# Recognizing the strand surface of an MTH1187 family protein

A phenylalanine stands on a strand of the target, an MTH1187 family thiamine-binding protein from a Eubacteriaceae bacterium, offering its ring to a 78-residue minibinder. All structures and effects described here are computed predictions, and real binding may differ.

Target sequence: MAIVDMVLSGSKNAEVKKTHQEIVKENLETSGFKYIQTPMSVVVEGELDDIMAMVKKIQEEIADAGYGRVFSILRIDDRRDKKGTMEQKLNSVRSKTEKM

Starting binder: GRLVVTVEGARITVDVISPDDVTVTIERDGEELPLRGTERQQRRNLSAMLRFMGVNSPEALQEILDYLREAARAAANQ

Co-folded model of the target and the binder:
């Protein structure tokens, strides 16, 4: 499981068909990932290969919208243990200590 | 507030409305990279944004960082 903080944008010299913000928003809304959207970036949780596939799709859509160059920043926390999710450690502790 | 920096054939415009609403636009060779975000997000990513647009001036980087900090402080006190 990974947590990825990403800026997905591009440079332009003319009007674009769709802004990079709209492209990112639409991909996130249909992705099924847990995410937090901010004005500049998005934080996504999931399997790293699946997250990177979405990133590639978004980058291609930004280019297709008319951005001449695609600008991306990714900060990846790739947790390789079974308890690496943002919620899994809390839920694991809670279920072990809370008896019904 | 607003800062305009011209360096290495690029024009960088920094518009600070509040600590949570800052736009940095980098223009060079007819291309523009506009990014809106918080003051902290702008400071965190500014070096990468400048390098992407071909701006490699440490002095320009420092001037913009200083402005971001001071303008955000001023806007937060209003």
């Amino acid at each position: 499981m990974a947590i990825v903080d990403m800026v997905l944008s591009g440079s332009k010299n003319a009007e674009v068909k769709k802004t990079h913000q709209e492209i990112v928003k639409e991909n996130l809304e249909t992705s099924g990932f847990k995410y937090i959207q901010t004005p500049m970036s998005v934080v996504v949780e999931g399997e790293l290969d699946d997250i990177m596939a979405m990133v590639k799709k978004i980058q291609e859509e930004i280019a297709d919208a008319g951005y001449g160059r695609v600008f991306s920043i990714l900060r990846i926390d790739d947790r390789r243990d079974k308890k690496g999710t943002m919620e899994q450690k809390l839920n694991s502790v809670r279920s072990k200590t809370e008896k019904m | 507030g607003r800062l305009v920096v011209t360096v290495e054939g690029a024009r960088i415009t920094v518009d600070v409305i509040s600590p949570d609403d800052v736009t940095v636009t980098i223009e060079r060779d007819g291309e523009e990279l506009p990014l809106r975000g918080t003051e902290r997000q702008q400071r965190r990513n500014l070096s990468a944004m400048l390098r992407f647009m071909g701006v490699n001036s440490p002095e320009a980087l420092q001037e913009i960082l200083d402005y971001l900090r001071e303008a955000a402080r001023a806007a937060a006190n209003q």

That ring is Phe71. The binder meets it with Leu33 and Leu35 from its fourth strand, and Ala48, Met49 and Phe52 from its first helix. The same helix also reaches the target's Met40, Asp5 and Arg75. Each variant is compared with the reference, the best design up to that point.

## Leu33 to Val

Carrying Val33, the binder is probably far weaker than the reference. Leu33 rests against the target's Gly10 and Phe71, whereas the variant cannot be placed reliably. Valine is shorter and may fail to fill this space.

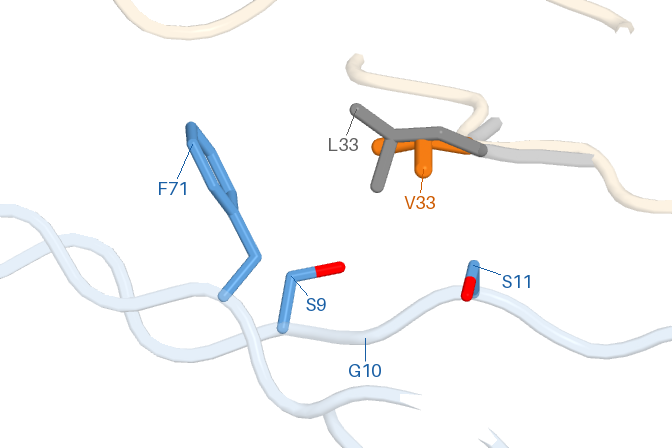
Leu33 to Val beside target Ser9, Gly10, Ser11 and Phe71, with the old side chain gray, the new one orange and target residues blue. Dashes in these pictures mark polar contacts in a single prediction; the text goes by what most predictions agree on, which may be fewer bonds.

## Leu33 to Ile and Arg44 to Asp

The model estimates that this pair diminishes binding. Ile33 keeps the target's Phe71 but loses Gly10, and the binder's Leu35 leaves the ring. Asp44 makes a backbone hydrogen bond with target Arg75 but gives up the salt bridge from Arg44 to target Asp5. Either swap could be responsible.

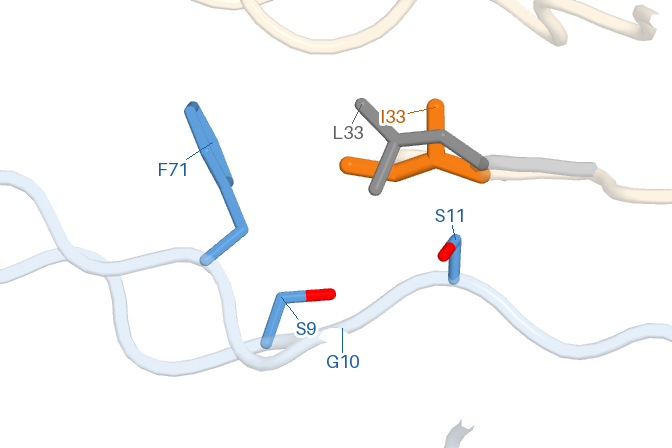
Leu33 to Ile beside target Ser9, Gly10, Ser11 and Phe71.

## Glu32 to Gln and Gln41 to Asn

In this variant, predicted recognition of the target is much poorer, and the binder's placement is uncertain. In the reference, Glu32 pairs backbone to backbone with target Lys12, while Gln41 hydrogen-bonds to target Thr38 and lies against Met40. Asparagine may be too short for that role, though the two swaps cannot be separated.

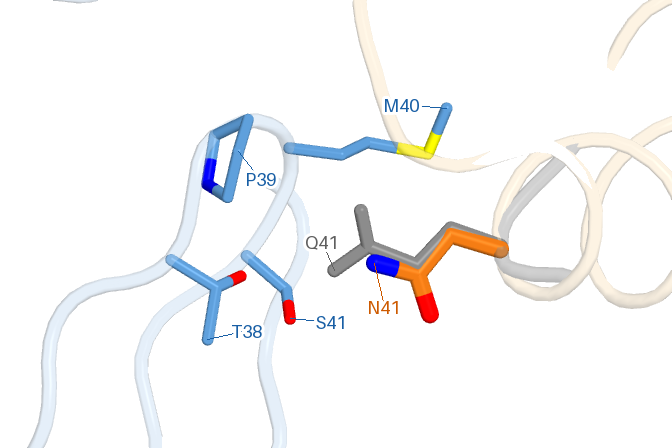
Gln41 to Asn, overlaid on the earlier pose, with target Thr38, Pro39, Met40 and Ser41.

## Gln42 to Met and Glu63 to Arg

With these swaps, modelled binding improves, and both are carried forward. Met42 meets the target's Met40 as glutamine did, plausibly as a better nonpolar partner, although binder Leu35 loses its own contact there. Position 63, on the second helix, has no lasting target contact in either form. Neither swap can be credited alone.

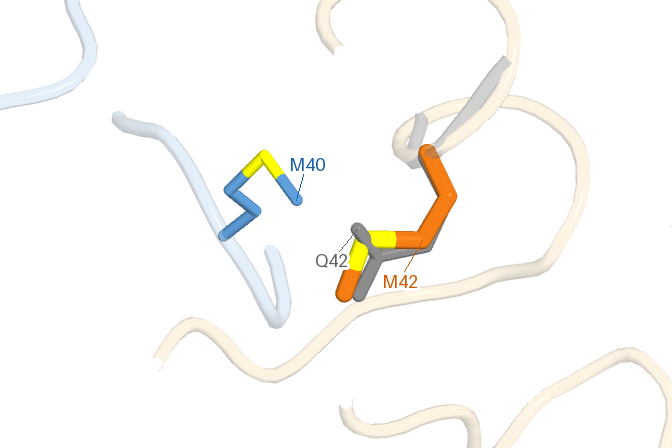
Gln42 to Met beside target Met40.

## Arg36 to Pro

This swap leaves the binder's predicted hold looser. Arg36 only grazes the target's Pro39 and Met40, whereas Pro36 sits against the former and forms a backbone hydrogen bond with the latter. Binder Glu31 gains contacts with target Lys12 and Asn13, while Leu33 loses target Gly10. These mostly added contacts do not explain the decline.

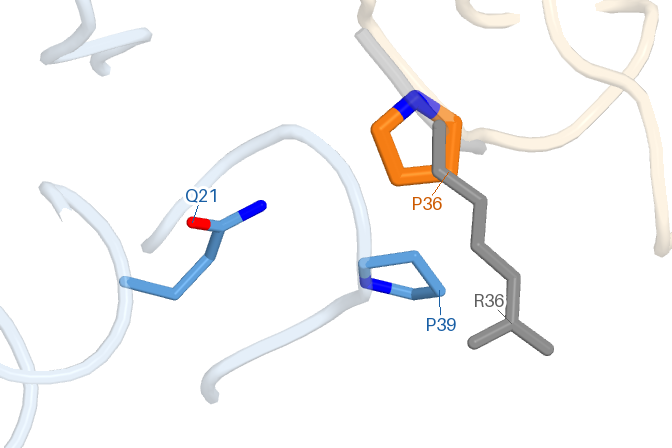
Arg36 to Pro beside target Gln21 and Pro39.

## Met53 to Asn

With Asn53, the binder is expected to be much weaker. Met53 only brushes the target's Ser11 and Arg69. Asparagine gains a hydrogen bond to Arg69, but the binder's Glu31, Glu32 and Ala48 lose contacts with target Ser11, Lys12 and Phe71, respectively. Methionine may help hold the binder's helix and strand in position.

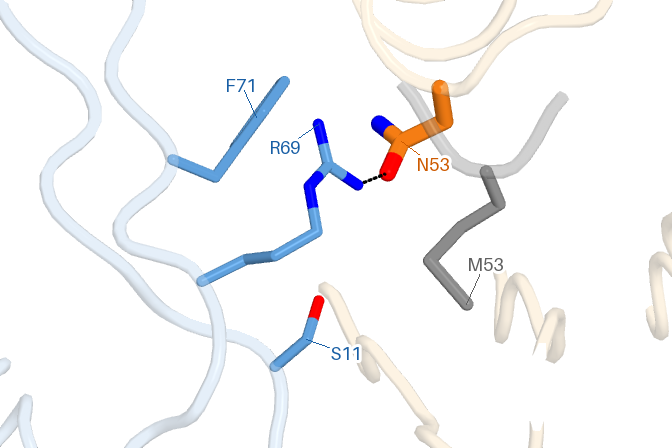
Met53 to Asn beside target Ser11, Arg69 and Phe71.

## Ala48 to Phe

By the model's estimate, Phe48 reduces binding. It touches the same target residues as alanine, Phe71 and Ile73, so the added bulk finds no new partner. The helix probably lies too close to the target here to accommodate a ring comfortably.

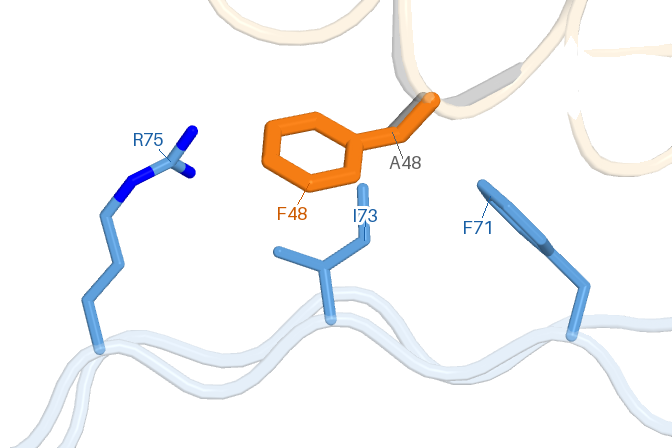
Ala48 to Phe beside target Phe71, Ile73 and Arg75.

## Asn45 to Ser

In the Ser45 variant, computed recognition is poorer. Asn45 fits against the target's Met40 and Ile73 and hydrogen-bonds to Arg75. Serine scarcely reaches any of them, and binder Leu35 regaining Met40 does not compensate. The position appears to need the length of the amide side chain.

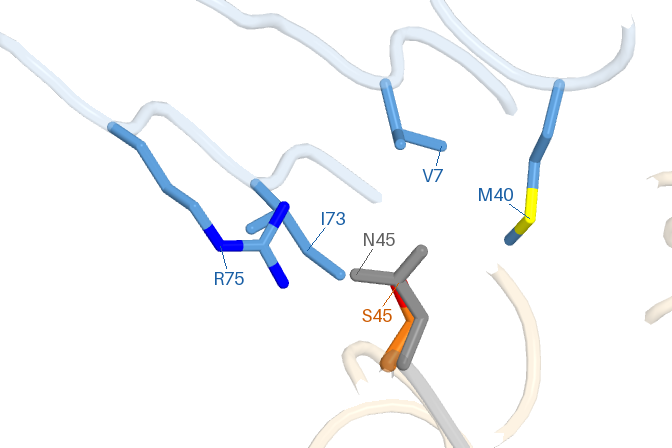
Asn45 to Ser beside target Val7, Met40, Ile73 and Arg75.

## Met53 to Phe

For Phe53, predicted binding deteriorates sharply, even though the ring makes firmer contact with target Ser11 than methionine does. Since a small polar residue and a large aromatic one both fare badly, the flexible, nonpolar shape of methionine seems to matter more than its direct contacts suggest.

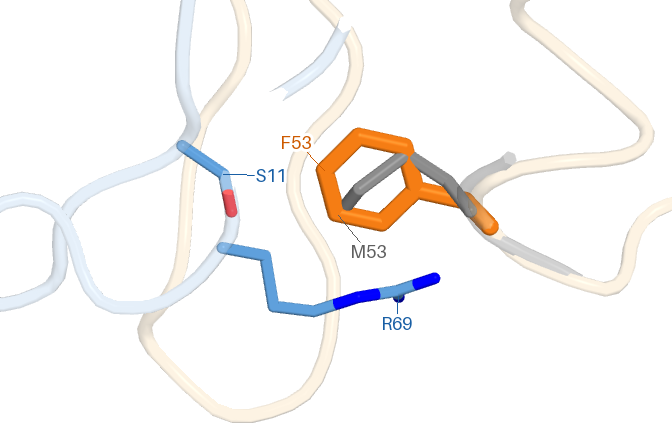
Met53 to Phe beside target Ser11 and Arg69.

## Pro34 to Glu

Glu34 makes the modelled hold tighter and joins the reference. Both residues merely skim the target, near Ser9 and His20. Binder Leu35 now reaches target Val7, while Glu32 and Leu33 lose packing against target Lys12 and Gly10. Removing proline's backbone constraint may let the strand settle into a better fit.

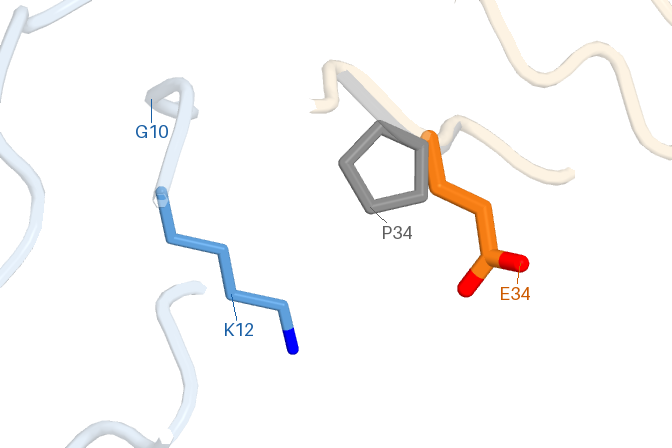
Pro34 to Glu beside target Gly10 and Lys12.

## Arg36 to Leu

Carrying Leu36, the binder probably binds about as well as the reference, which keeps arginine. Both side chains stay at the fringe, near target Pro39 and Met40, and binder Gln41 trades a hydrogen bond to target Ser41 for one to the Met40 backbone. The positive charge appears dispensable.

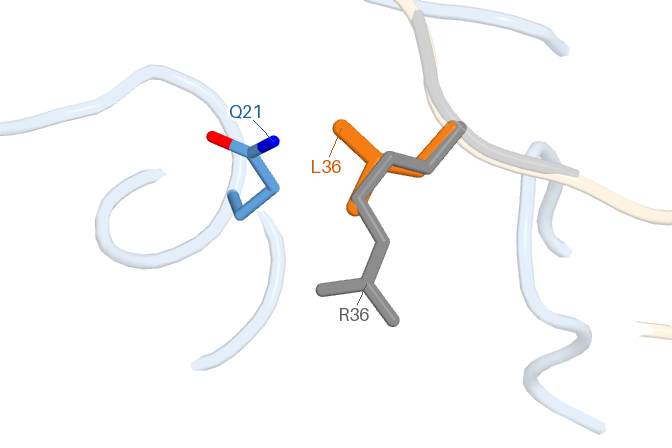
Arg36 to Leu beside target Gln21.

## Glu31 to Leu

The model estimates that Leu31 lessens binding. Glu31 hydrogen-bonds to the target's Ser11, a bond that leucine cannot make, and leucine leans against target Asn13 instead. Binder Gln41 makes the same trade as in the preceding variant. This polar edge of the site seems to favor a hydrogen-bond acceptor.

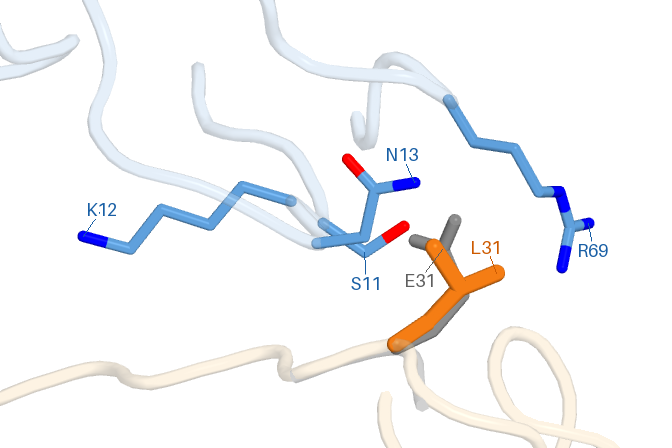
Glu31 to Leu beside target Ser11, Lys12, Asn13 and Arg69.

## Glu32 to Tyr and Leu35 to Ala

Predicted recognition is poorer in this double variant. Tyr32 preserves the backbone pairing with target Lys12 and adds packing there. Ala35, however, loses the target's Val7 and Phe71 and hardly reaches Met40, while binder Gln41 loses its bond to target Ser41. The gap left by leucine is a likely cause, though it is not isolated.

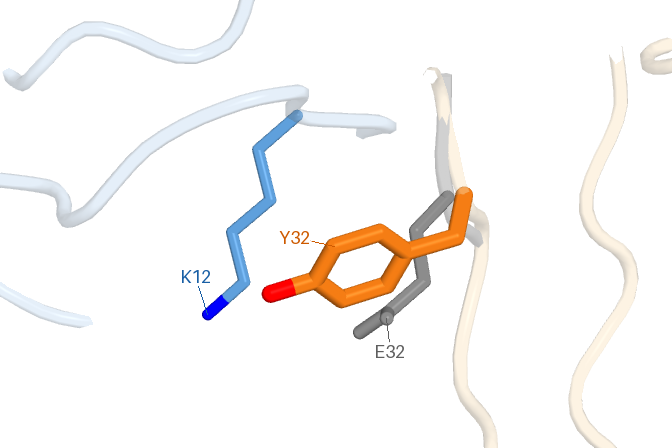
Glu32 to Tyr beside target Lys12.

## Arg36 to Pro, in the Glu34 reference

Here computed binding improves, and Pro36 is kept. Proline itself makes only glancing contact with target Gln21, Pro39 and Met40. However, the binder's Thr38 now rests on target Pro39, and its Gln41 hydrogen-bonds to the Met40 backbone. The earlier, unfavorable proline swap differed only in having Pro34 nearby. One proline may usefully shape this segment where two constrain it too much.

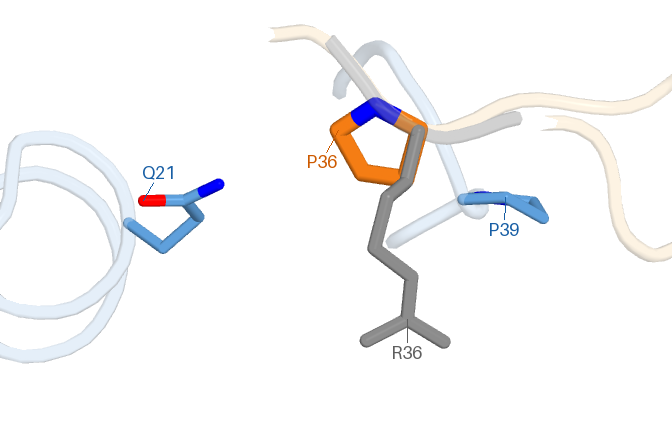
Arg36 to Pro beside target Gln21 and Pro39.

## Glu34 to Gly

Gly34 leaves the predicted hold about as it was, so Glu34 stays. Neither residue does more than brush the target around His20, though binder Leu35 gains a contact with target Ser9. This supports the inference that the earlier gain came from removing proline rather than adding a charge.

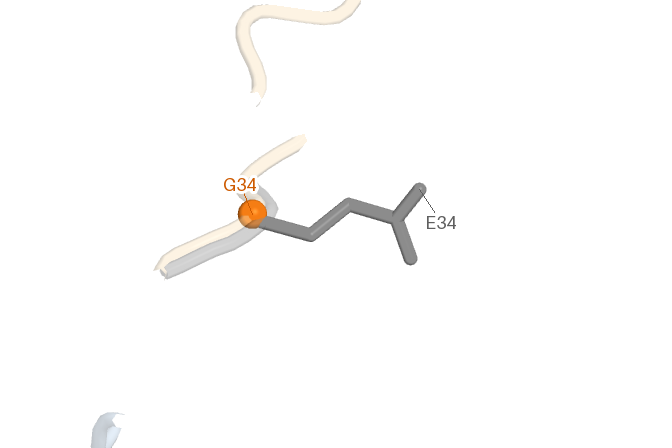
Glu34 to Gly, with no target residue near enough to draw.

## Leu35 to Met and Ala48 to Asp

With both swaps, the binder is expected to be weaker. Met35 exchanges the target's Val7 and Phe71 for Ser9 and Met40, and Asp48 shifts from Phe71 to Ile73. Both thus leave the ring, and a carboxylate comes to lie against a nonpolar surface. Either change could account for the loss.

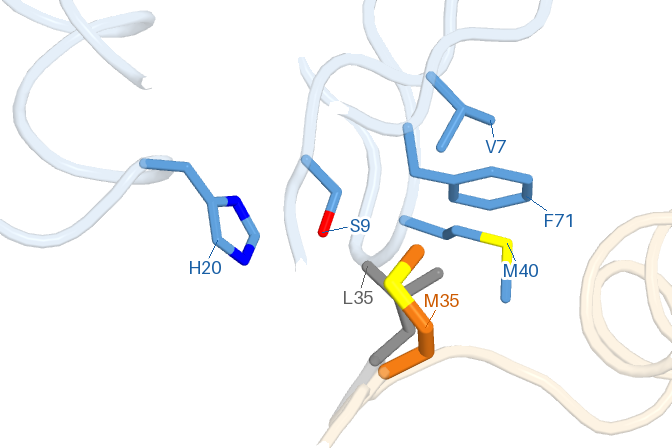
Leu35 to Met beside target Val7, Ser9, His20, Met40 and Phe71.

## The resulting design

The best design overall combines Pro34 to Glu, Arg36 to Pro, Gln42 to Met and Glu63 to Arg. It is predicted to bind far better than the starting binder, with a confidently modelled interface.

Final binder: GRLVVTVEGARITVDVISPDDVTVTIERDGEELELPGTERQMRRNLSAMLRFMGVNSPEALQRILDYLREAARAAANQ

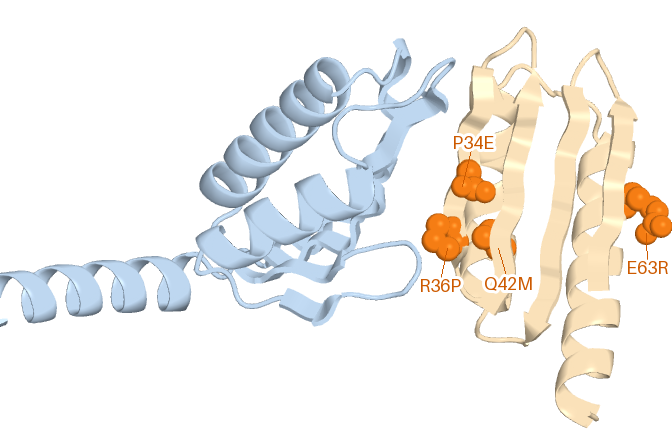
The final complex, with the target pale blue, the binder pale orange and side chains that differ from the start as orange spheres.

## What this target favors

The predictions favor a close nonpolar fit around the target's Phe71, supplied by binder Leu33, Leu35, Ala48, Met49 and Phe52, with Met53 nearby. Valine at 33, a ring at 48 and either asparagine or phenylalanine at 53 are best avoided. The best design also covers target Met40 with Gln41, Met42 and Asn45.

Polar contacts frame this patch. The favored arrangement pairs binder Glu31 with target Ser11, the backbone of binder residue 32 with that of target Lys12, and binder Gln41, Arg44 and Asn45 with target Thr38, Asp5 and Arg75, respectively. Position 31 appears to need a hydrogen-bonding group, and position 45 more reach than serine offers. At binder positions 34 and 36, backbone shape seems to matter more than charge: the predictions favor glutamate or glycine at 34 with proline at 36, and disfavor proline at both.